# Reading a Helical Binder's Interface on an ATP Synthase Epsilon Chain

The target is the epsilon chain of ATP synthase from Candidatus Pelagibacteraceae, part of the enzyme that makes ATP; the sequence shown may be one domain of it. The binder is a 92-residue helical miniprotein. Nothing described here has been made or tested: the structures are computed, and every effect on binding is a prediction.

Target sequence: MQVDIVTPEKVLFSEKDISMVTIPGIEGQMGILDNHLPVVTFLKPGVINIEKSENKYFFTTGGVVDFKNNSLSILCQEVFDVKDFSDKQINNLKERANKKLEDTNSTDHDIFISNALIDELNLLKTK

Starting design: SPEQEIAETVVAILRILKKANMELARRALRLLMQALEGIGLDRIEADLVELIRQGHEEGKLTDEQFDELMRLAEIAFRQRRAEAARRRAARQ

Predicted starting complex, target first:
């Protein structure tokens, strides 16, 4: 399948002949294989795993996934190659999430997403 | 579900823009993700409409693409405002 990861700044990843991608879907972790049925879903914060001869890992803060015609488009506002994901970037994201948790206008969904982001960022530090 | 409908409308916009001009798609992606946060929806909608209009004036969009994008933008922000209103009502 064709796989694209797109951010507002650039196309971060664009390769064909990918056999499987694991995404952090809003309803749970999801594996997308060659010739998978059409999917449109939101992403929660977490790791995207692109399975190739050597796996590539990207961290997303959220986004949308579109799978159609054997083409996977992952559309994220913020995505980081995990190998280049600095402690400064991680701490900045944690601070933004904590501010959202302290905001009296935050909904239960906003609180869920912000806690998920912090939890996923903490998992990266222990790995 | 309302979340699924919003996601499908957002994806429909981005599919058209990606086919037409990737730079427009990336700029629209920023605006559409900000709209999902629900703050400043009037300003974000105005910025998206201006992005679509400017892309059309610059010849990056066909008339058909322009018309469809304007329709989908209206639908997307109507859906998002309805969701924002439900969140406010639930707090009372």
């Amino acid at each position: 399948m064709q796989v694209d990861i797109v951010t507002p700044e650039k196309v971060l990843f664009s390769e064909k002949d990918i056999s499987m991608v694991t995404i952090p879907g809003i309803e749970g972790q999801m594996g997308i294989l060659d010739n998978h049925l059409p999917v449109v879903t939101f992403l929660k914060p977490g790791v995207i795993n692109i399975e190739k001869s050597e796996n590539k890992y990207f961290f997303t803060t959220g986004g949308v996934v579109d799978f159609k015609n054997n083409s996977l488009s992952i559309l994220c506002q913020e995505v980081f190659d995990v190998k280049d994901f600095s402690d400064k970037q991680i701490n900045n994201l944690k601070e933004r999430a904590n501010k959202k948790l302290e905001d009296t206008n935050s909904t239960d969904h906003d609180i869920f997403i912000s806690n998920a982001l912090i939890d996923e960022l903490n998992l990266l530090k222990t790995k | 579900s309302p979340e699924q409908e919003i996601a499908e409308t957002v994806v429909a916009i981005l599919r058209i823009l990606k086919k037409a001009n990737m730079e427009l798609a990336r700029r629209a992606l920023r605006l559409l993700m900000q709209a999902l946060e629900g703050i400043g929806l009037d300003r974000i909608e105005a910025d998206l409409v201006e992005l679509i209009r400017q892309g059309h004036e610059e010849g990056k969009l066909t008339d058909e693409q322009f018309d469809e994008l304007m329709r989908l933008a209206e639908i997307a922000f109507r859906q998002r405002r309805a969701e924002a209103a439900r969140r406010r009502a639930a707090r009372q």

In the starting model, the binder's helices 1 and 2 lie against the target's strands, while helix 4 reaches a target loop. Binder residues E3, A7 and L36 meet the target's F42, and V11 sits among V40, V64 and D66. Charge frames this greasy center: binder K18 pairs with target D4, R15 with D66, and R30 with E9. On helix 2, L29 and R26 cover target residues V6, T7 and P8. On helix 4, R87 touches T107 and R91 hydrogen-bonds to the backbone of N105.

This design is the first template. Each candidate below changes the current template, which is replaced only when a candidate scores above it.

## E3->Y/Q4->M

Both changes fall near the start of helix 1. In the template, E3 lies against the target's F42, and the side chain of Q4 hydrogen-bonds to the backbone of V40.

The candidate is predicted to impair binding, so the template stays. Y3 still meets F42, but M4 only skims V40 and its hydrogen bond is gone. Methionine's side chain cannot replace that polar link, a likely contributor, though the pair doesn't separate the two effects.

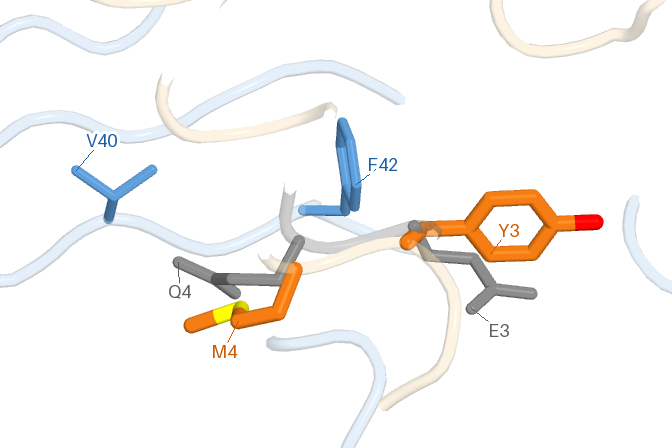
Close-up of E3->Y/Q4->M, with the old side chains gray, the new ones orange and target residues V40 and F42 blue. Only one of the repeated predictions is pictured each time, with dashes for its possible hydrogen bonds; only those that persist from model to model count as bonds in the text.

## E3->V/M22->G

Here E3, beside target F42, becomes valine, and M22 on helix 2, which covers target V11, becomes glycine.

This candidate also scores below the template and is set aside. V3 keeps its contact with F42, while G22 has no lasting contact with the target. Binder residues K18 and R26 also lose hydrogen bonds, to S73 and to the backbone of P8. Glycine's missing side chain may be costly, but the pair leaves that unproven.

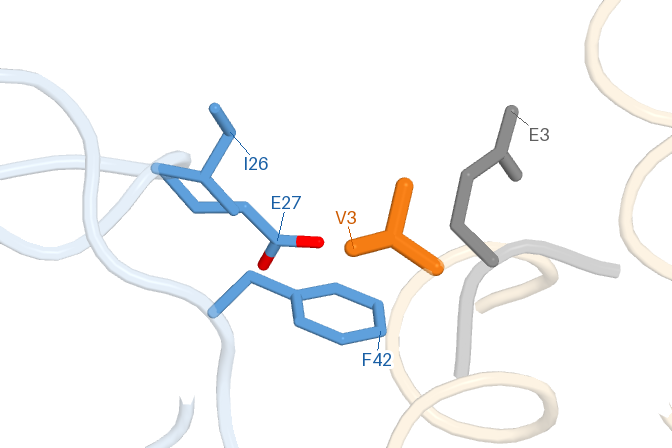
Close-up of E3->V, with target residues I26, E27 and F42.

## L29->E

L29 sits midway along helix 2, against target residues V6, T7, P8 and L75. The change puts a negative charge there.

It is predicted to be strongly deleterious, and the template is kept. The model no longer places the binder with confidence, so new contacts can't be read. The likely reason is that a charged side chain is poorly suited to a largely greasy patch.

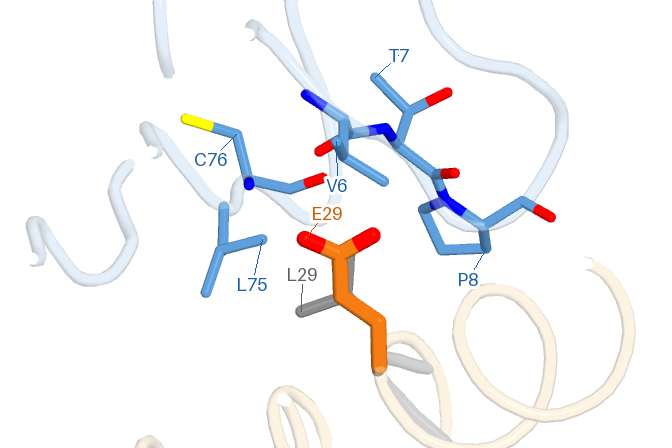
L29->E laid onto the earlier design's pose, with target residues V6, T7, P8, L75 and C76.

## V11->A/L36->T

V11, on helix 1, touches target residues V40, V64 and D66. L36, on helix 2, leans on F42. Both changes shorten the side chain.

The candidate is predicted to improve binding and becomes the template, carrying both changes forward. A11 keeps V40 and D66 but gives up V64; T36 makes only slight contact with H109, and L29 loses V6. The contacts shrink rather than grow, so they don't explain the gain, nor can it be assigned to either change.

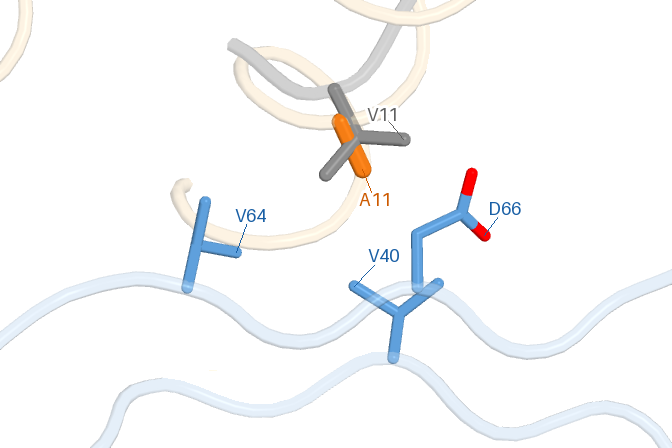
Close-up of V11->A, with target residues V40, V64 and D66.

## R43->Q

R43 lies on helix 3 and has no lasting contact with the target. The change swaps a positive charge for a neutral polar side chain.

The candidate scores above the template and replaces it, so Q43 is carried forward. Q43 doesn't touch the target either. Any benefit must be indirect, and the contacts don't reveal it.

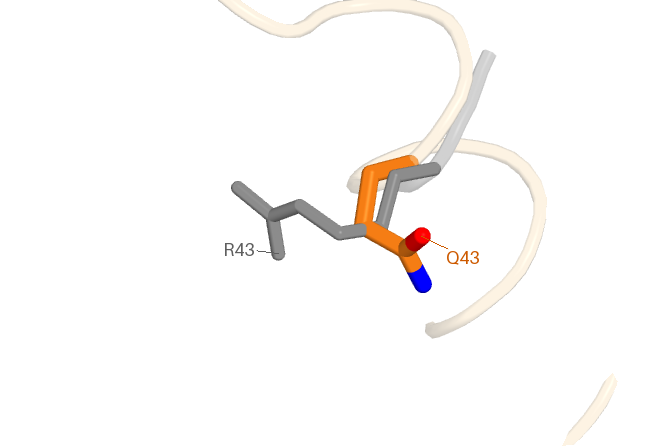
Close-up of R43->Q, where no target residue is close enough to be drawn.

## M22->G

M22 is changed to glycine again, this time alone. In the template it covers the target's V11.

The change is predicted to destabilize the complex severely, and M22 stays. G22 makes no lasting contact; K18 loses its salt bridge with target D4, and R87 and R91 lose their contacts with T107 and N105. Removing a greasy side chain from beside V11 probably weakens the fit here.

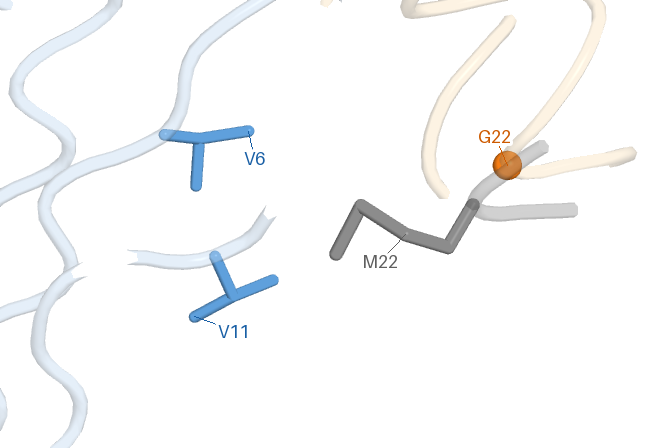
Close-up of M22->G, with target residues V6 and V11.

## A25->L

A25, on helix 2, has no lasting contact with the target. Leucine offers more greasy surface at the same place.

The prediction is neutral: the candidate scores level with the template, which is retained. L25 just reaches V6, while R91 loses its hydrogen bond to the backbone of N105. The added bulk seems to find little to hold.

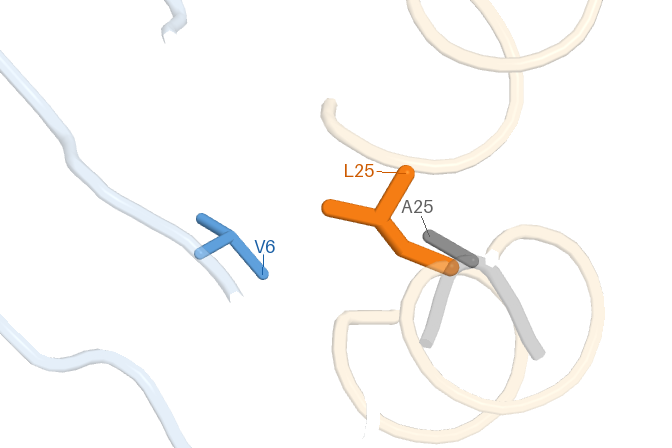
Close-up of A25->L, with target residue V6.

## M33->L

M33, on helix 2, rests on target residues G63 and Q77. The change replaces one greasy side chain with another of different shape.

It is predicted to impair binding, and M33 stays. L33 keeps both contacts and adds C76, though R91 no longer rests against N105. The local contacts look at least as good as before, so they don't account for the loss.

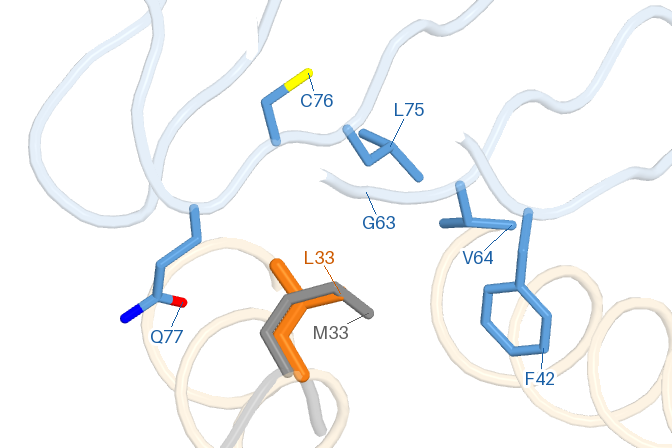
Close-up of M33->L, with target residues F42, G63, V64, L75, C76 and Q77.

## V10->P

V10 is within helix 1 and only lightly touches target residues F42 and V64. The change introduces proline.

The candidate scores far below the template and is dropped. No reliable placement emerges, so its contacts can't be compared. Proline disrupts helices, which probably matters more here than the slight contacts V10 makes.

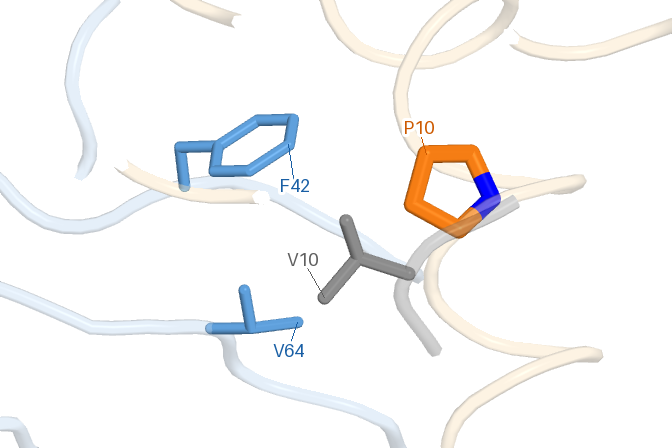
Close-up of V10->P, with target residues F42 and V64.

## Q34->F

Q34, on helix 2, lightly touches the target's Q77. Phenylalanine is larger, aromatic and greasy.

The change is predicted to be strongly deleterious, and Q34 remains. F34 touches Q77 just as lightly, and the only recorded loss is R91's contact with N105. That is too little to explain so large a drop.

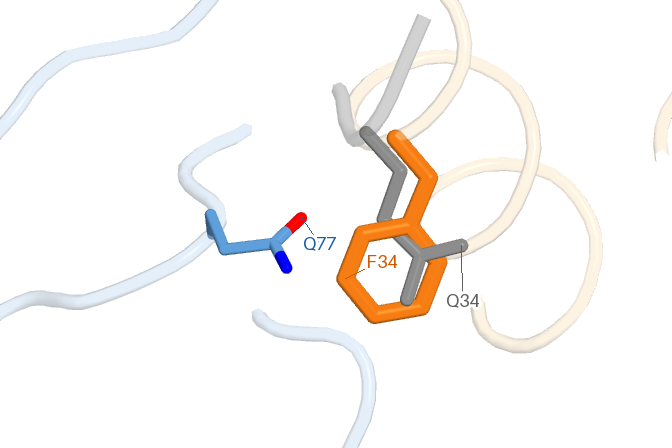
Close-up of Q34->F, with target residue Q77.

## A7->W/K18->Y

Both changes put large aromatic side chains on helix 1. A7 lies against target residues T41 and F42; K18 forms a salt bridge with D4 and a hydrogen bond with S73.

The pair is predicted to impair binding greatly, and the template holds. The model gives no dependable pose from which to read new contacts. Added bulk at 7 and a lost positive charge at 18 are both plausible causes, and this candidate can't divide the blame.

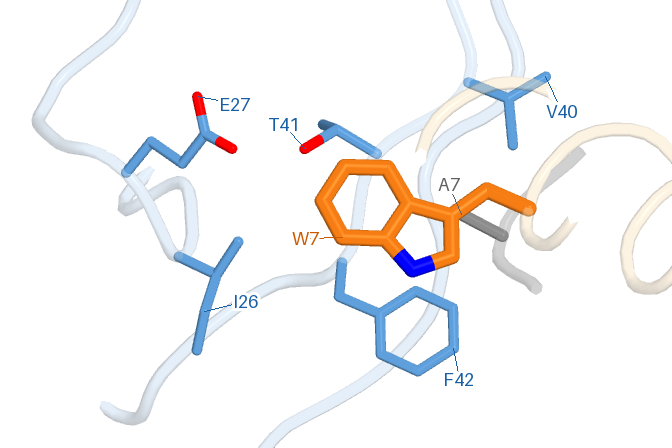
Close-up of A7->W, with target residues I26, E27, V40, T41 and F42.

## A7->W

This candidate makes the tryptophan change alone, where A7 meets T41 and F42.

It too scores far below the template, and A7 stays. W7 touches F42 and V64, and R26 gains a hydrogen bond to the backbone of E9. Against that, I6 loses F42, M33 loses G63 and R87 loses H109. Tryptophan's size probably disturbs its neighbors more than its own contacts repay.

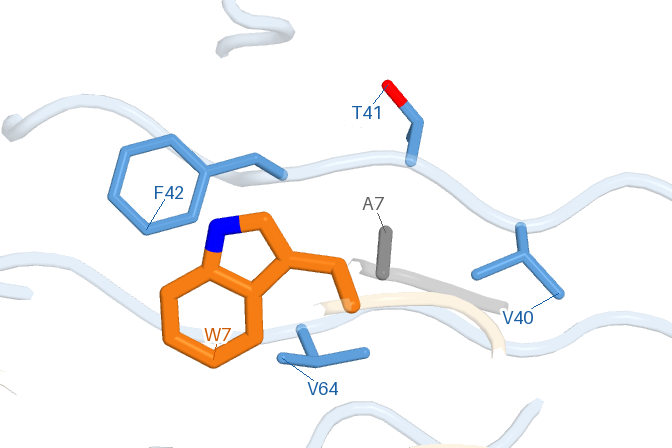
Close-up of A7->W, with target residues V40, T41, F42 and V64.

## R87->N/R91->K

On helix 4, R87 contacts target residues T107 and H109, with a hydrogen bond to the latter. R91 rests on N105 and hydrogen-bonds to the backbone of T104 and N105.

The candidate is predicted to be neutral, and the template is unchanged. N87 loses lasting contact, while K91 hydrogen-bonds to the backbone of T104, N105 and S106. Lysine keeps the positive charge and can still serve this polar loop, which may help offset the loss at 87.

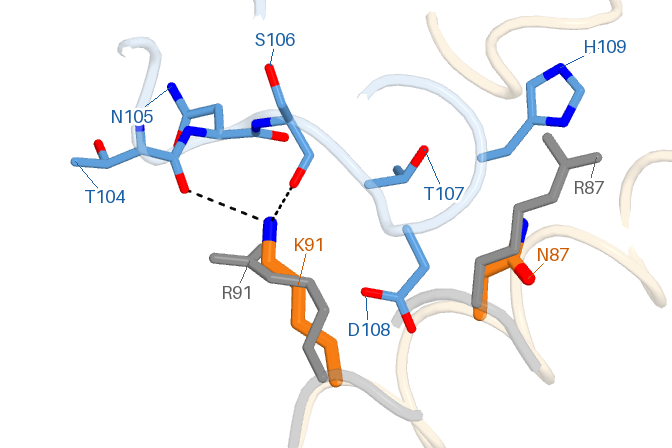
Close-up of R87->N/R91->K, with target residues T104, N105, S106, T107, D108 and H109.

## R80->M

R80, on helix 4, makes slight contact with the target's F42. The change removes its positive charge and leaves a greasy side chain.

The candidate is predicted to improve binding and becomes the template, with M80 carried forward. M80 itself has no lasting contact, but the binder's T36 now rests against F42. Removing a charge near this aromatic residue may favor that closer approach.

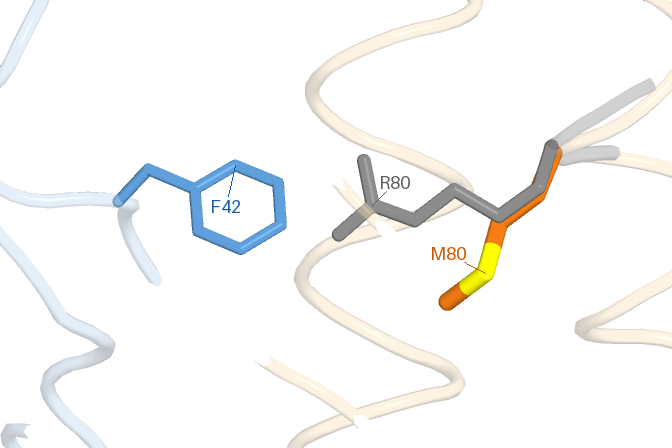
Close-up of R80->M, with target residue F42.

## R30->I/R91->S

R30, on helix 2, covers target P8 and forms a salt bridge with E9. R91, on helix 4, rests on N105 and hydrogen-bonds to its backbone.

The candidate is predicted to be deleterious, so both arginines stay. I30 keeps P8 but loses the salt bridge; S91 hydrogen-bonds to the backbone of D108 instead, and L29 loses V6. Losing the charge opposite E9 is a plausible cause, though the effect of S91 can't be separated from it.

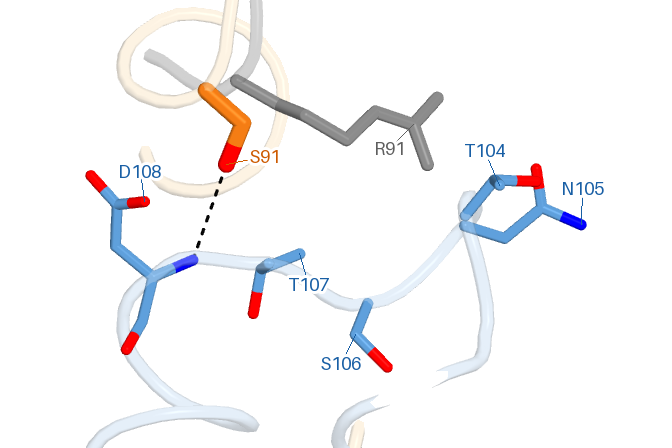
Close-up of R91->S, with target residues T104, N105, S106, T107 and D108.

## R15->N

R15, on helix 1, forms a salt bridge with target D66 and also lies along K68, despite the like charge.

The change is predicted to impair binding, and R15 is retained. N15 keeps a hydrogen bond to D66 but loses the contact with K68. A neutral, shorter side chain probably answers D66's negative charge less well.

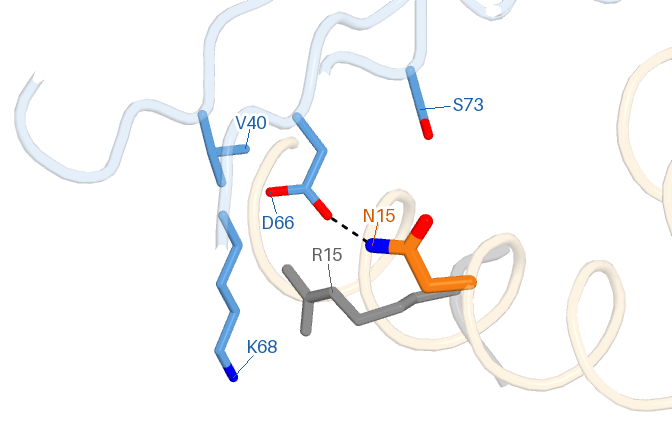
Close-up of R15->N, with target residues V40, D66, K68 and S73.

## Q4->Y/K18->Y

Q4 hydrogen-bonds to the backbone of target V40. K18 pairs with D4 and hydrogen-bonds to S73. Both become tyrosine.

The candidate scores far below the template and goes no further. Y4 only brushes V40; Y18 turns to V6 and L75, leaving D4 without its salt bridge. E8 loses V40, and R26 loses T7 and its hydrogen bond to the backbone of P8. The missing positive charge beside D4 is a likely factor, but not an isolated one.

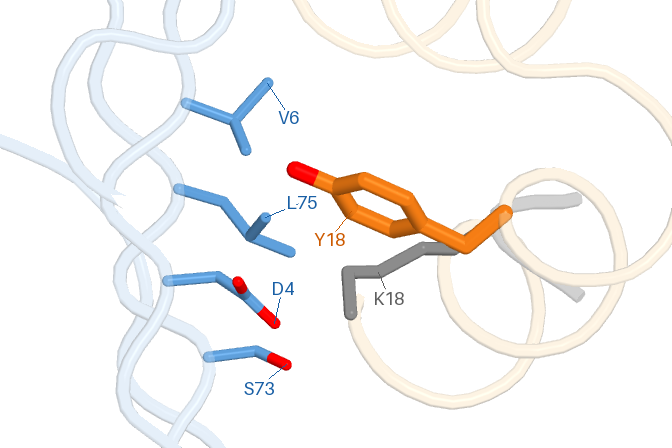
Close-up of K18->Y, with target residues D4, V6, S73 and L75.

## A11->I/L14->I

A11 touches target residues V40 and D66, and L14 touches L75. The first change adds bulk; the second alters only the shape of a greasy side chain.

The pair is predicted to destabilize the complex severely, and the template stands. I11 gains V64 and I14 keeps L75, yet E3 loses F42 and K18 loses D4. Extra bulk at 11 may push neighboring contacts away, though L14->I could share the blame.

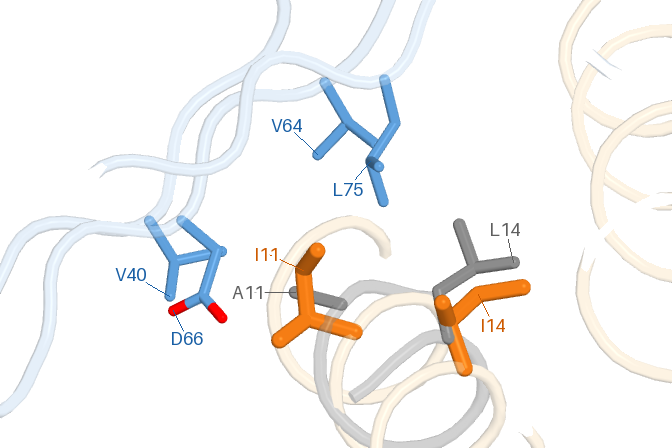
Close-up of A11->I/L14->I, with target residues V40, V64, D66 and L75.

## E3->Y

E3, against target F42, becomes tyrosine without any partner change.

The effect is predicted to be neutral, and the template keeps E3. Y3 touches I26 and H109 as well as F42. An aromatic ring suits these neighbors, but the wider contact brings no predicted gain.

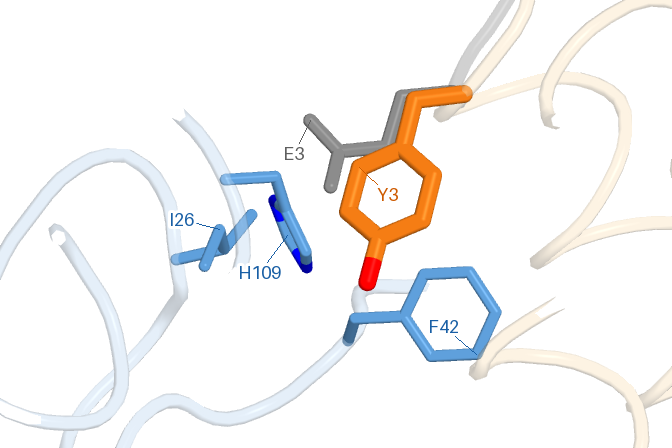
Close-up of E3->Y, with target residues I26, F42 and H109.

## The best design

The best design is the template that carries V11->A, L36->T, R43->Q and R80->M. It scores far above the starting design, and its interface is modelled with confidence.

Final design: SPEQEIAETVAAILRILKKANMELARRALRLLMQATEGIGLDQIEADLVELIRQGHEEGKLTDEQFDELMRLAEIAFRQMRAEAARRRAARQ

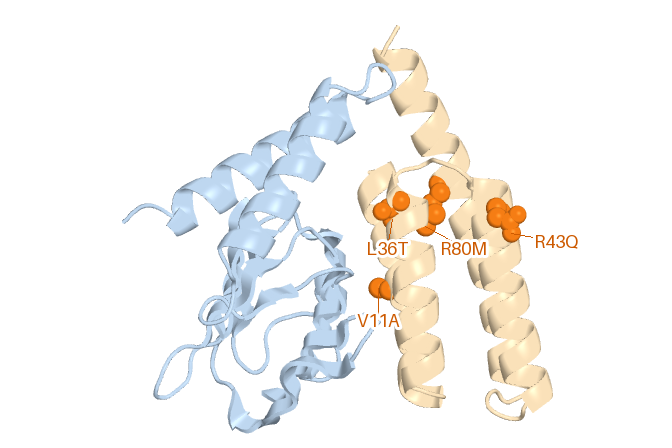
The whole final complex, with the target pale blue, the binder pale orange and the side chains that differ from the start shown as orange spheres.

## What this target wants from a binder

The predictions favor a greasy center with charges matched around it. On helix 2, L29 should stay greasy against V6, P8 and L75, and M22 should keep its side chain over V6 and V11. M33 is preferred to leucine, for reasons the contacts don't show.

Helix 1 needs to sit close. Alanine is favored at 7, where tryptophan fails even alone. Alanine at 11 also looks suitable, but both tests there included a second change. Proline at 10 is best avoided, as is phenylalanine at 34 on helix 2.

Positive side chains suit the target's acidic residues: R15 for D66 and, less certainly, K18 for D4 and R30 for E9, since those two were changed only alongside others. Q4 is worth keeping for its hydrogen bond to V40's backbone, with the same caution. Position 3 is more forgiving, as tyrosine alone is neutral there.

On helix 4, the loop accepts lysine at 91 together with asparagine at 87, so R87's own contacts seem dispensable in that pairing. Charge is not useful everywhere: replacing R43, away from the target, and R80, at the edge of F42, is predicted to help in each case. The predictions favor placing positive charge where an acidic partner waits, and keeping bulk out of the close-packed face of helix 1.